Changing a nanobody against 3-isopropylmalate dehydratase

The target is bacterial 3-isopropylmalate dehydratase: MKRLFKGKAWKFGDCLDSGNINGVMAGVDPEFHKKVQPGDIIVAGINFGMGSSSENAPRSLKDAGIAAVIAESISNIYLRTLINLGLPAIECSGISQVVEEGDELEVNLESGEVRNLSNGAARRFAPFSDGTIAILDKGGLIPFLRETLARDEV

The starting nanobody, numbered sequentially along its chain: QVQLQESGGGLVQAGDSLRLSCAASGRTGGINLMGWFRQAPGKEREFVAASGLADAAADSVKGRFTISRNNAKNTVYLQMNSLKPEDTAVYYCVALEIKRDPETGELRVKSYWGQGTQVTVSS

Folding the sequences together gives this model.
Amino acid sequence: MKRLFKGKAWKFGDCLDSGNINGVMAGVDPEFHKKVQPGDIIVAGINFGMGSSSENAPRSLKDAGIAAVIAESISNIYLRTLINLGLPAIECSGISQVVEEGDELEVNLESGEVRNLSNGAARRFAPFSDGTIAILDKGGLIPFLRETLARDEV
Amino acid sequence: QVQLQESGGGLVQAGDSLRLSCAASGRTGGINLMGWFRQAPGKEREFVAASGLADAAADSVKGRFTISRNNAKNTVYLQMNSLKPEDTAVYYCVALEIKRDPETGELRVKSYWGQGTQVTVSS
């Protein structure tokens, strides 16, 4: 897992629920699966992943090769589920004010910075804890546990 | 520095339930995650469930096993419902500390293991 990476932004709105997000944003744009490329970044407003939880919707984003979700706020269950799947989930205040669709973003998980390479703007977010970074480095919670503990003696 | 003690194993019939417990003692303040692995005879040790950022379980036990944690007691529980003969194994508790090396900045993982508790499910 790269801790510093670039990706093209796709901009979405507020209060997206599992029905909107499932099938790689199919509830918002049924054709998005034809548009998105691996390494692309989702940018959204407040309450990303609101309502009932489902692992299917976060997993659809992971399977599409989304590099990160960056939003004004993310529901607690989506935040944790995305990280457990190895997809950085970033709450970044003010991100929707400085990103337009198609902008190229650079994300630094160590420093907690999102830079918009298309317009020169930057926003900061609270850096991930060491435990979260360790999980993301291995591509999710289960791969992390399997790789970390595979060679331990009992 | 950390000792883990499992309890709650035993011999049961298919369809029964068991609840495993794992109590951590010693210097427990650095533990980031606790969980369960199991090892059946002749097989490799496999992940069962963990509690940390969020709870997770292996696909083979989803919907049947539930992990929970009592932080005040430094104890993690594995509630095992609808047990099958395939669940027969020694169940091990694990705890992880994740530390950043102050000289290199690298993340290092220290694992602590219990001695295991036998679960046997007869058909």

All structures and binding outcomes here are computed predictions, untested by experiment.

What happens when the starting nanobody receives L33I in CDR1, L53W in CDR2, and L96G and L107P in CDR3?

Result: This mutant is expected to reduce affinity greatly. Originally, L33 rests on target L145, L53 on target I83 and T132, L96 on target F144, and L107 on target D130, I133 and A134. The mutant cannot be placed reliably, so its contacts are unknown. Reshaping so many nonpolar anchors may be too disruptive, but no single change can be blamed. The start remains the current lead.

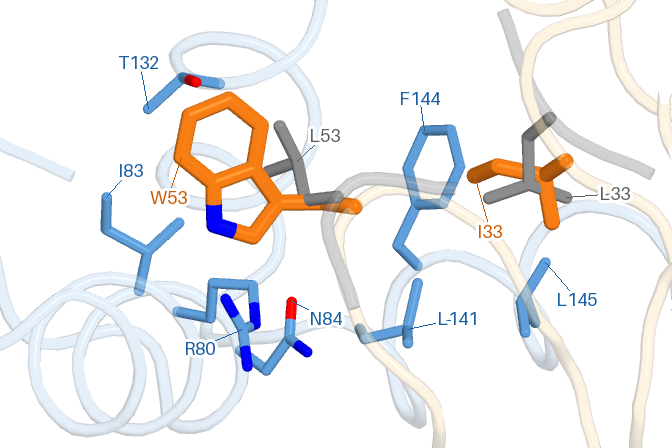
L53W and L33I near target R80, I83 and L145, with old side chains gray, new ones orange and target residues blue. These views use one predicted model apiece and draw its polar contacts as dashes; only those that persist from model to model count as bonds in the text.

How does the current lead respond to A50V and A56L in CDR2, with R100A in CDR3?

Result: The changes are expected to reduce affinity and are dropped. V50 and L56 reach further than the alanines, both meeting target L141, with V50 also on L145 and L56 on I142. However, A100 trades arginine's salt bridges to target E110 and D130 for a backbone hydrogen bond to D130, and binder L33 leaves target L145. The added packing may not repay these losses.

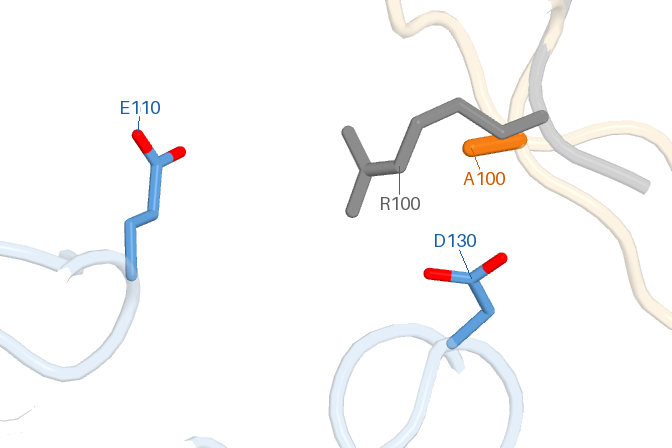
R100A beside target E110 and D130.

What do G52F in CDR2 and K99Y and L107I in CDR3 do together?

Result: They are expected to enhance affinity, and this mutant becomes the current lead. Where glycine made no lasting contact, F52 lies against target G131, I135 and L141. Y99 only grazes target D130, while I107 keeps target D130 and A134 but loses I133. Covering nonpolar surface with the new ring is a plausible source of the gain, though it is not tested alone.

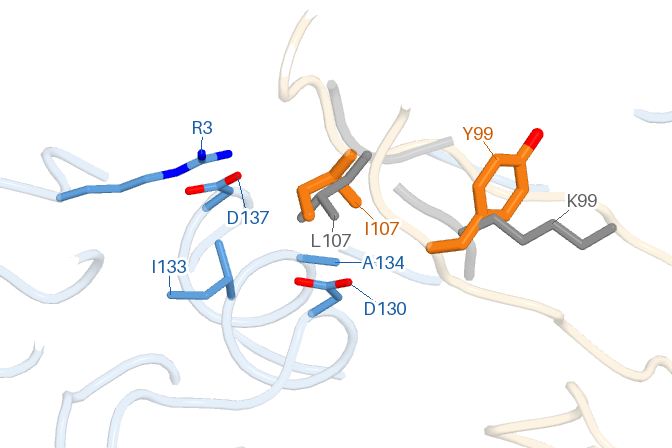
L107I and K99Y near target D130, I133 and A134.

How does A56V in CDR2 fare alongside S111A in CDR3?

Result: The pair is expected to reduce affinity and is set aside. V56 adds target L141 to alanine's contact with I142, but A111 lacks the hydroxyl that hydrogen-bonded to target D152. Framework R45 also loses its bonds to the backbone of target L149 and D152, and framework Y92 leaves target V154. The serine may help hold the target's tail in place.

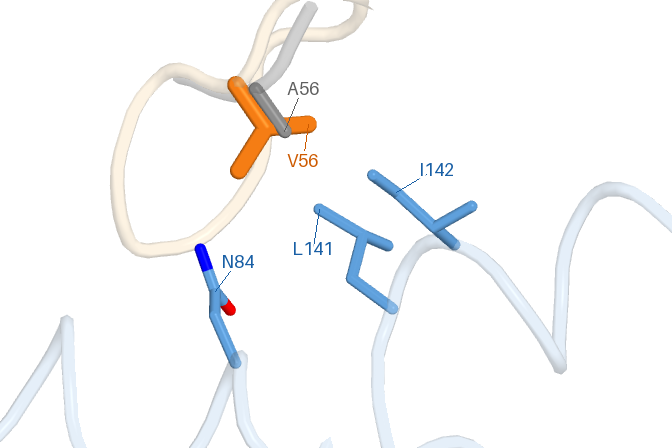
A56V near target L141 and I142.

What follows from F52N, L53G and D55G in CDR2, plus I98L in CDR3?

Result: Predicted affinity is about unchanged, and the current lead stays. N52 exchanges the ring's packing for a hydrogen bond to target N84. G53 gives up leucine's hold on target R80 and I83, G55 loses a glancing contact with N84, and L98 keeps target G131 but not F144. Binder L33 gains target L141, yet the contacts do not readily explain why so many losses are tolerated.

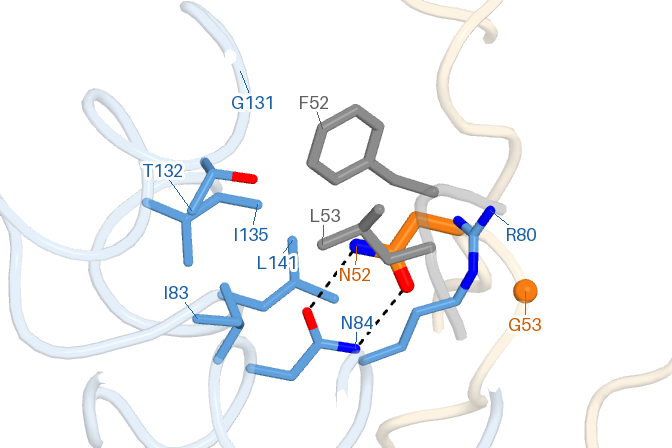
F52N and L53G near target R80, I83, N84 and I135.

Does combining N32D in CDR1 with A54L in CDR2 matter?

Result: Little change in affinity is expected, and neither is kept. Binder position 32 makes no lasting contact in either form. L54 still meets target R80 and adds T81, but loses alanine's backbone hydrogen bond to target N84, perhaps an even trade.

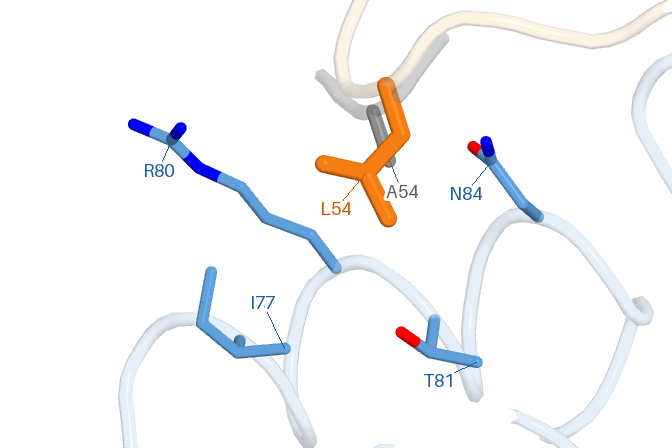
A54L near target R80, T81 and N84.

What if A54L and A56V in CDR2 come with E103V in CDR3?

Result: This mutant is expected to leave affinity much as it is, so the current lead stands. L54 spreads over target I77, R80 and T81, V56 shifts from target I142 to L141, and binder position 103 stays clear of the target. Framework R45 and W113 lose hydrogen bonds to target D152, which may offset the broader packing.

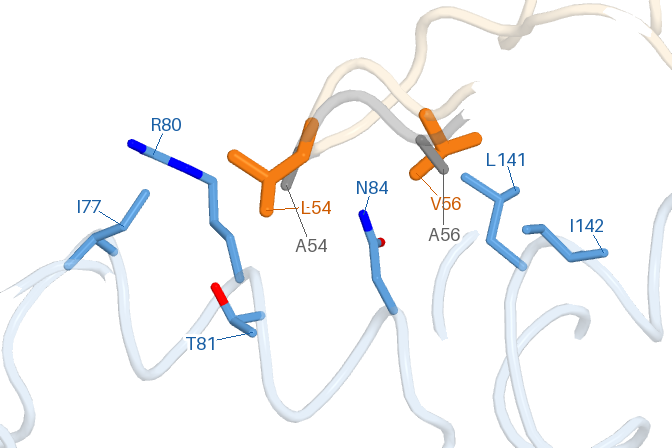
A54L and A56V near target I77, R80, T81, L141 and I142.

What is the effect of G29D in CDR1 with E103V and K110D in CDR3?

Result: No appreciable shift in affinity is predicted, and the mutant is not adopted. None of these binder positions holds the target before or after, which probably explains why their charges matter little here.

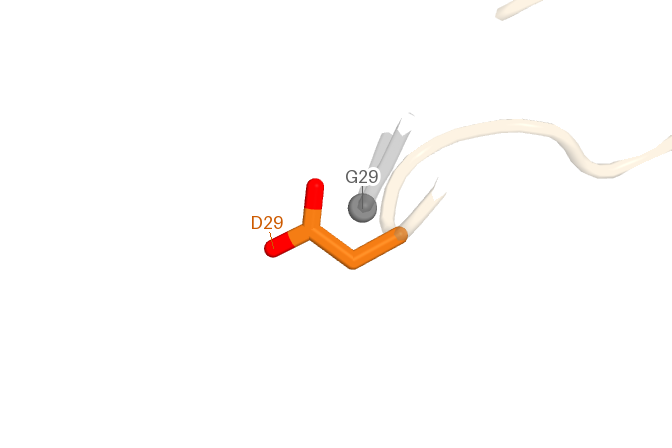
G29D, with no target residue near enough to draw.

How do A54L and A56V behave with E97K in CDR3?

Result: Expected affinity stays level, as does the choice of current lead. L54 again swaps the bond to target N84 for packing on T81, and V56 moves to target L141. The charge reversal at binder position 97 creates no steady contact.

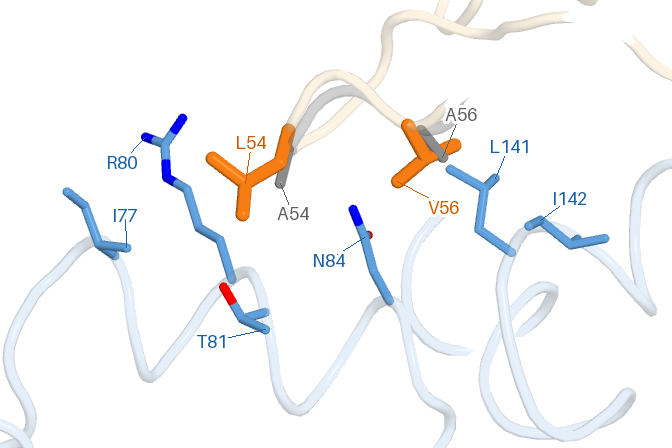
A54L and A56V beside target R80, T81, L141 and I142.

And what of A56V with E103V alone?

Result: These changes are expected to reduce affinity and are discarded. V56 touches target L141 and I142, V103 makes no lasting contact, and framework W113 loses target V154. That hardly explains the decline. The same pair was neutral with A54L, suggesting that V56 depends on its neighbours in the loop.

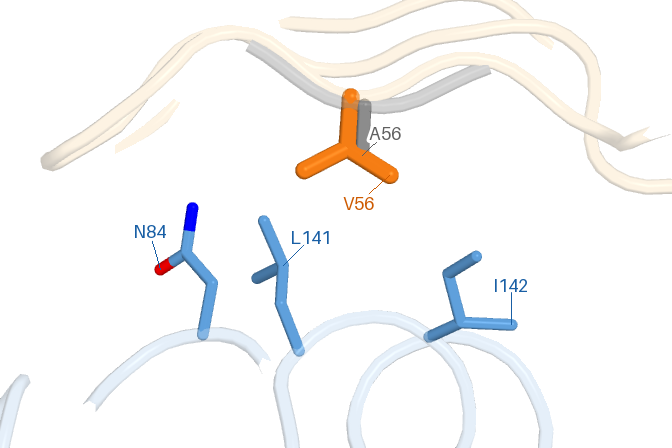
A56V beside target N84, L141 and I142.

Where do L33Y in CDR1 and I98R and R100H in CDR3 take the design?

Result: They are expected to reduce affinity sharply, so none is kept. No dependable binding pose emerges. In the current lead, L33 covers target L145, I98 covers target G131 and F144, and R100 pairs with target E110 and D130. Tyrosine may crowd the first site, arginine puts charge on a nonpolar patch, and the shorter, mostly neutral histidine is a poor substitute in salt bridges. Any of these could contribute.

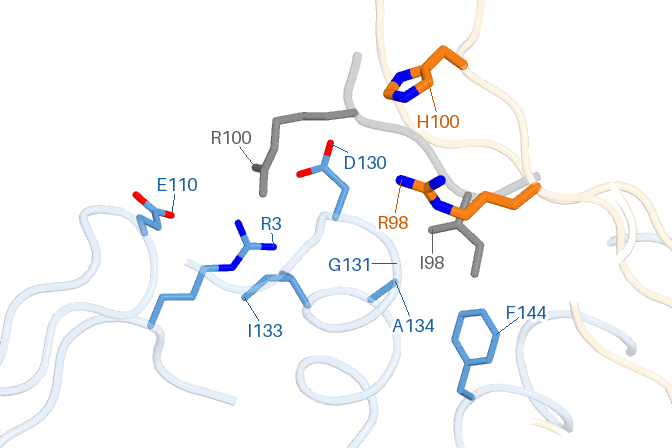
I98R and R100H near target E110, D130, G131 and F144.

What comes of A57F in CDR2 with Y99M and G105D in CDR3?

Result: Affinity is predicted to hold steady, and the current lead is retained. Like the residues they replace, F57 merely brushes target I142 and M99 target D130. Binder position 105 stays out of contact. Extra bulk seems to achieve little at the rim.

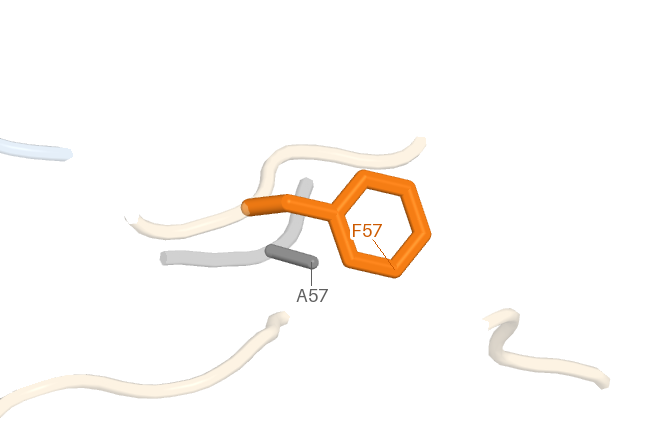
A57F, with no target residue within drawing range.

How does the combination of A54L, A56V and A57P in CDR2 and E103V in CDR3 perform?

Result: It is expected to enhance affinity, and all four changes enter the current lead. L54 lies on target R80 and T81, V56 lies on target L141, and neither P57 nor V103 holds the target. The same set without A57P was neutral, so proline makes the difference in this setting. Since it loses even alanine's light touch on target I142, it may act by restricting the loop's shape.

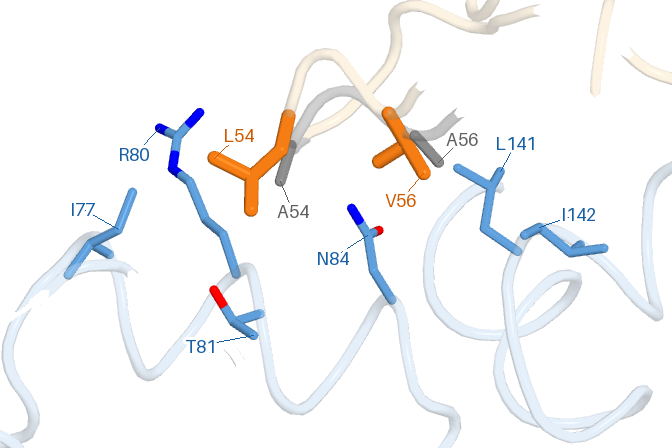
A54L and A56V facing target R80, T81, L141 and I142.

What happens with F52V in CDR2 and V94I, L96A and R100N in CDR3?

Result: A large drop in affinity is expected, and the mutant is rejected. Its placement is too uncertain to assign contacts. Beforehand, F52 covers target G131 and I135, V94 meets target L149, L96 meets target F144, and R100 pairs with target E110 and D130. Shrinking two nonpolar side chains while removing that charge probably costs too much, though the effects cannot be separated.

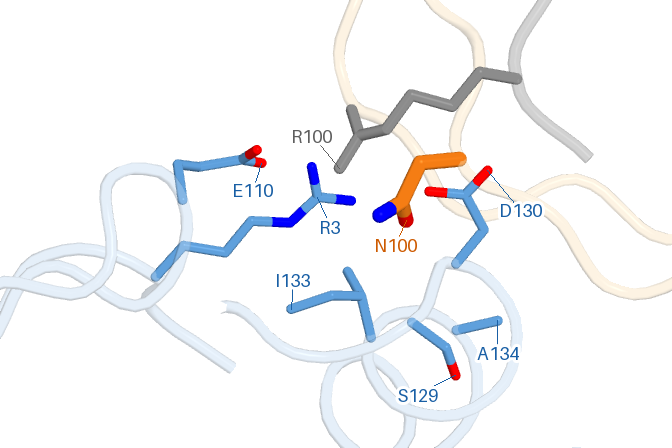
R100N, laid onto the earlier design's pose, near target E110 and D130.

What do the CDR3 charge reversals E97K and K110D do as a pair?

Result: Together they are expected to enhance affinity, and both join the current lead. Neither position holds the target before or after, although binder R100 gains a backbone hydrogen bond to target D130. Each reversal appeared separately in a neutral mutant of an earlier lead. The pair may settle CDR3 indirectly, but the contacts leave the cause open.

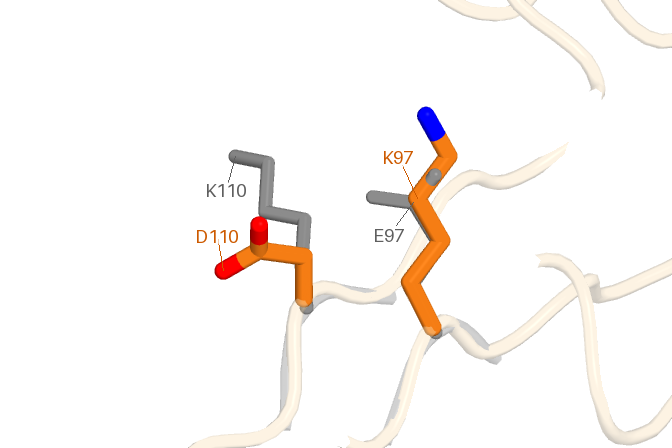
E97K and K110D, with no target residue close enough to show.

How does the design fare with F52Y in CDR2 and L96A and S111A in CDR3?

Result: This mutant is expected to reduce affinity greatly and is not kept. Y52 preserves the ring's packing and adds a hydrogen bond to the backbone of target T132. A96, however, loses target F144 and L149, and A111 loses its bond to target D152. As in the earlier mutant with S111A, binder R45 and Y92 release the target's tail, pointing to the two alanines as the likelier cause.

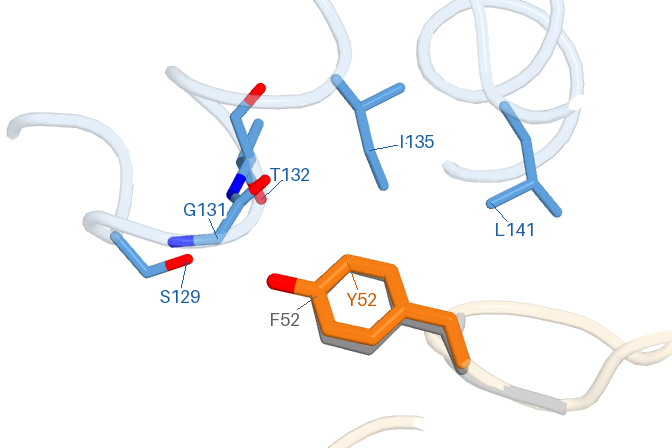
F52Y near target G131, T132 and I135.

The best design carries G52F, A54L, A56V, A57P, E97K, K99Y, E103V, L107I and K110D, and is expected to enhance affinity greatly over the start: QVQLQESGGGLVQAGDSLRLSCAASGRTGGINLMGWFRQAPGKEREFVAASFLLDVPADSVKGRFTISRNNAKNTVYLQMNSLKPEDTAVYYCVALKIYRDPVTGEIRVDSYWGQGTQVTVSS

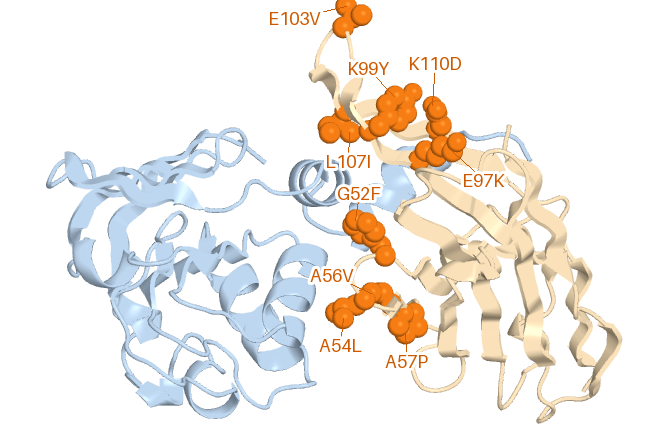
The whole final complex, with the target pale blue, the binder pale orange and side chains that differ from the start as orange spheres.

The predictions favor nonpolar cover for the target's helices. Binder L33, F37, F47, V56, V94, L96, I98 and V109 cover the stretch from target L141 to L149. Binder F52 and I107 cover target G131 to I135, and L53 and L54 meet target R80, T81 and I83, although positions 52 and 53 tolerated smaller residues in one mutant. Proline at binder position 57 and the K97 and D110 pair seem to help indirectly.

The favored polar anchors are a long, positive side chain at binder position 100 for target E110 and D130, and a hydroxyl at 111 for target D152, with framework R45, Y92 and W113 holding the tail. The predictions argue against shrinking L96, replacing R100 or S111, or adding V56 without L54, though each was tried only alongside other changes.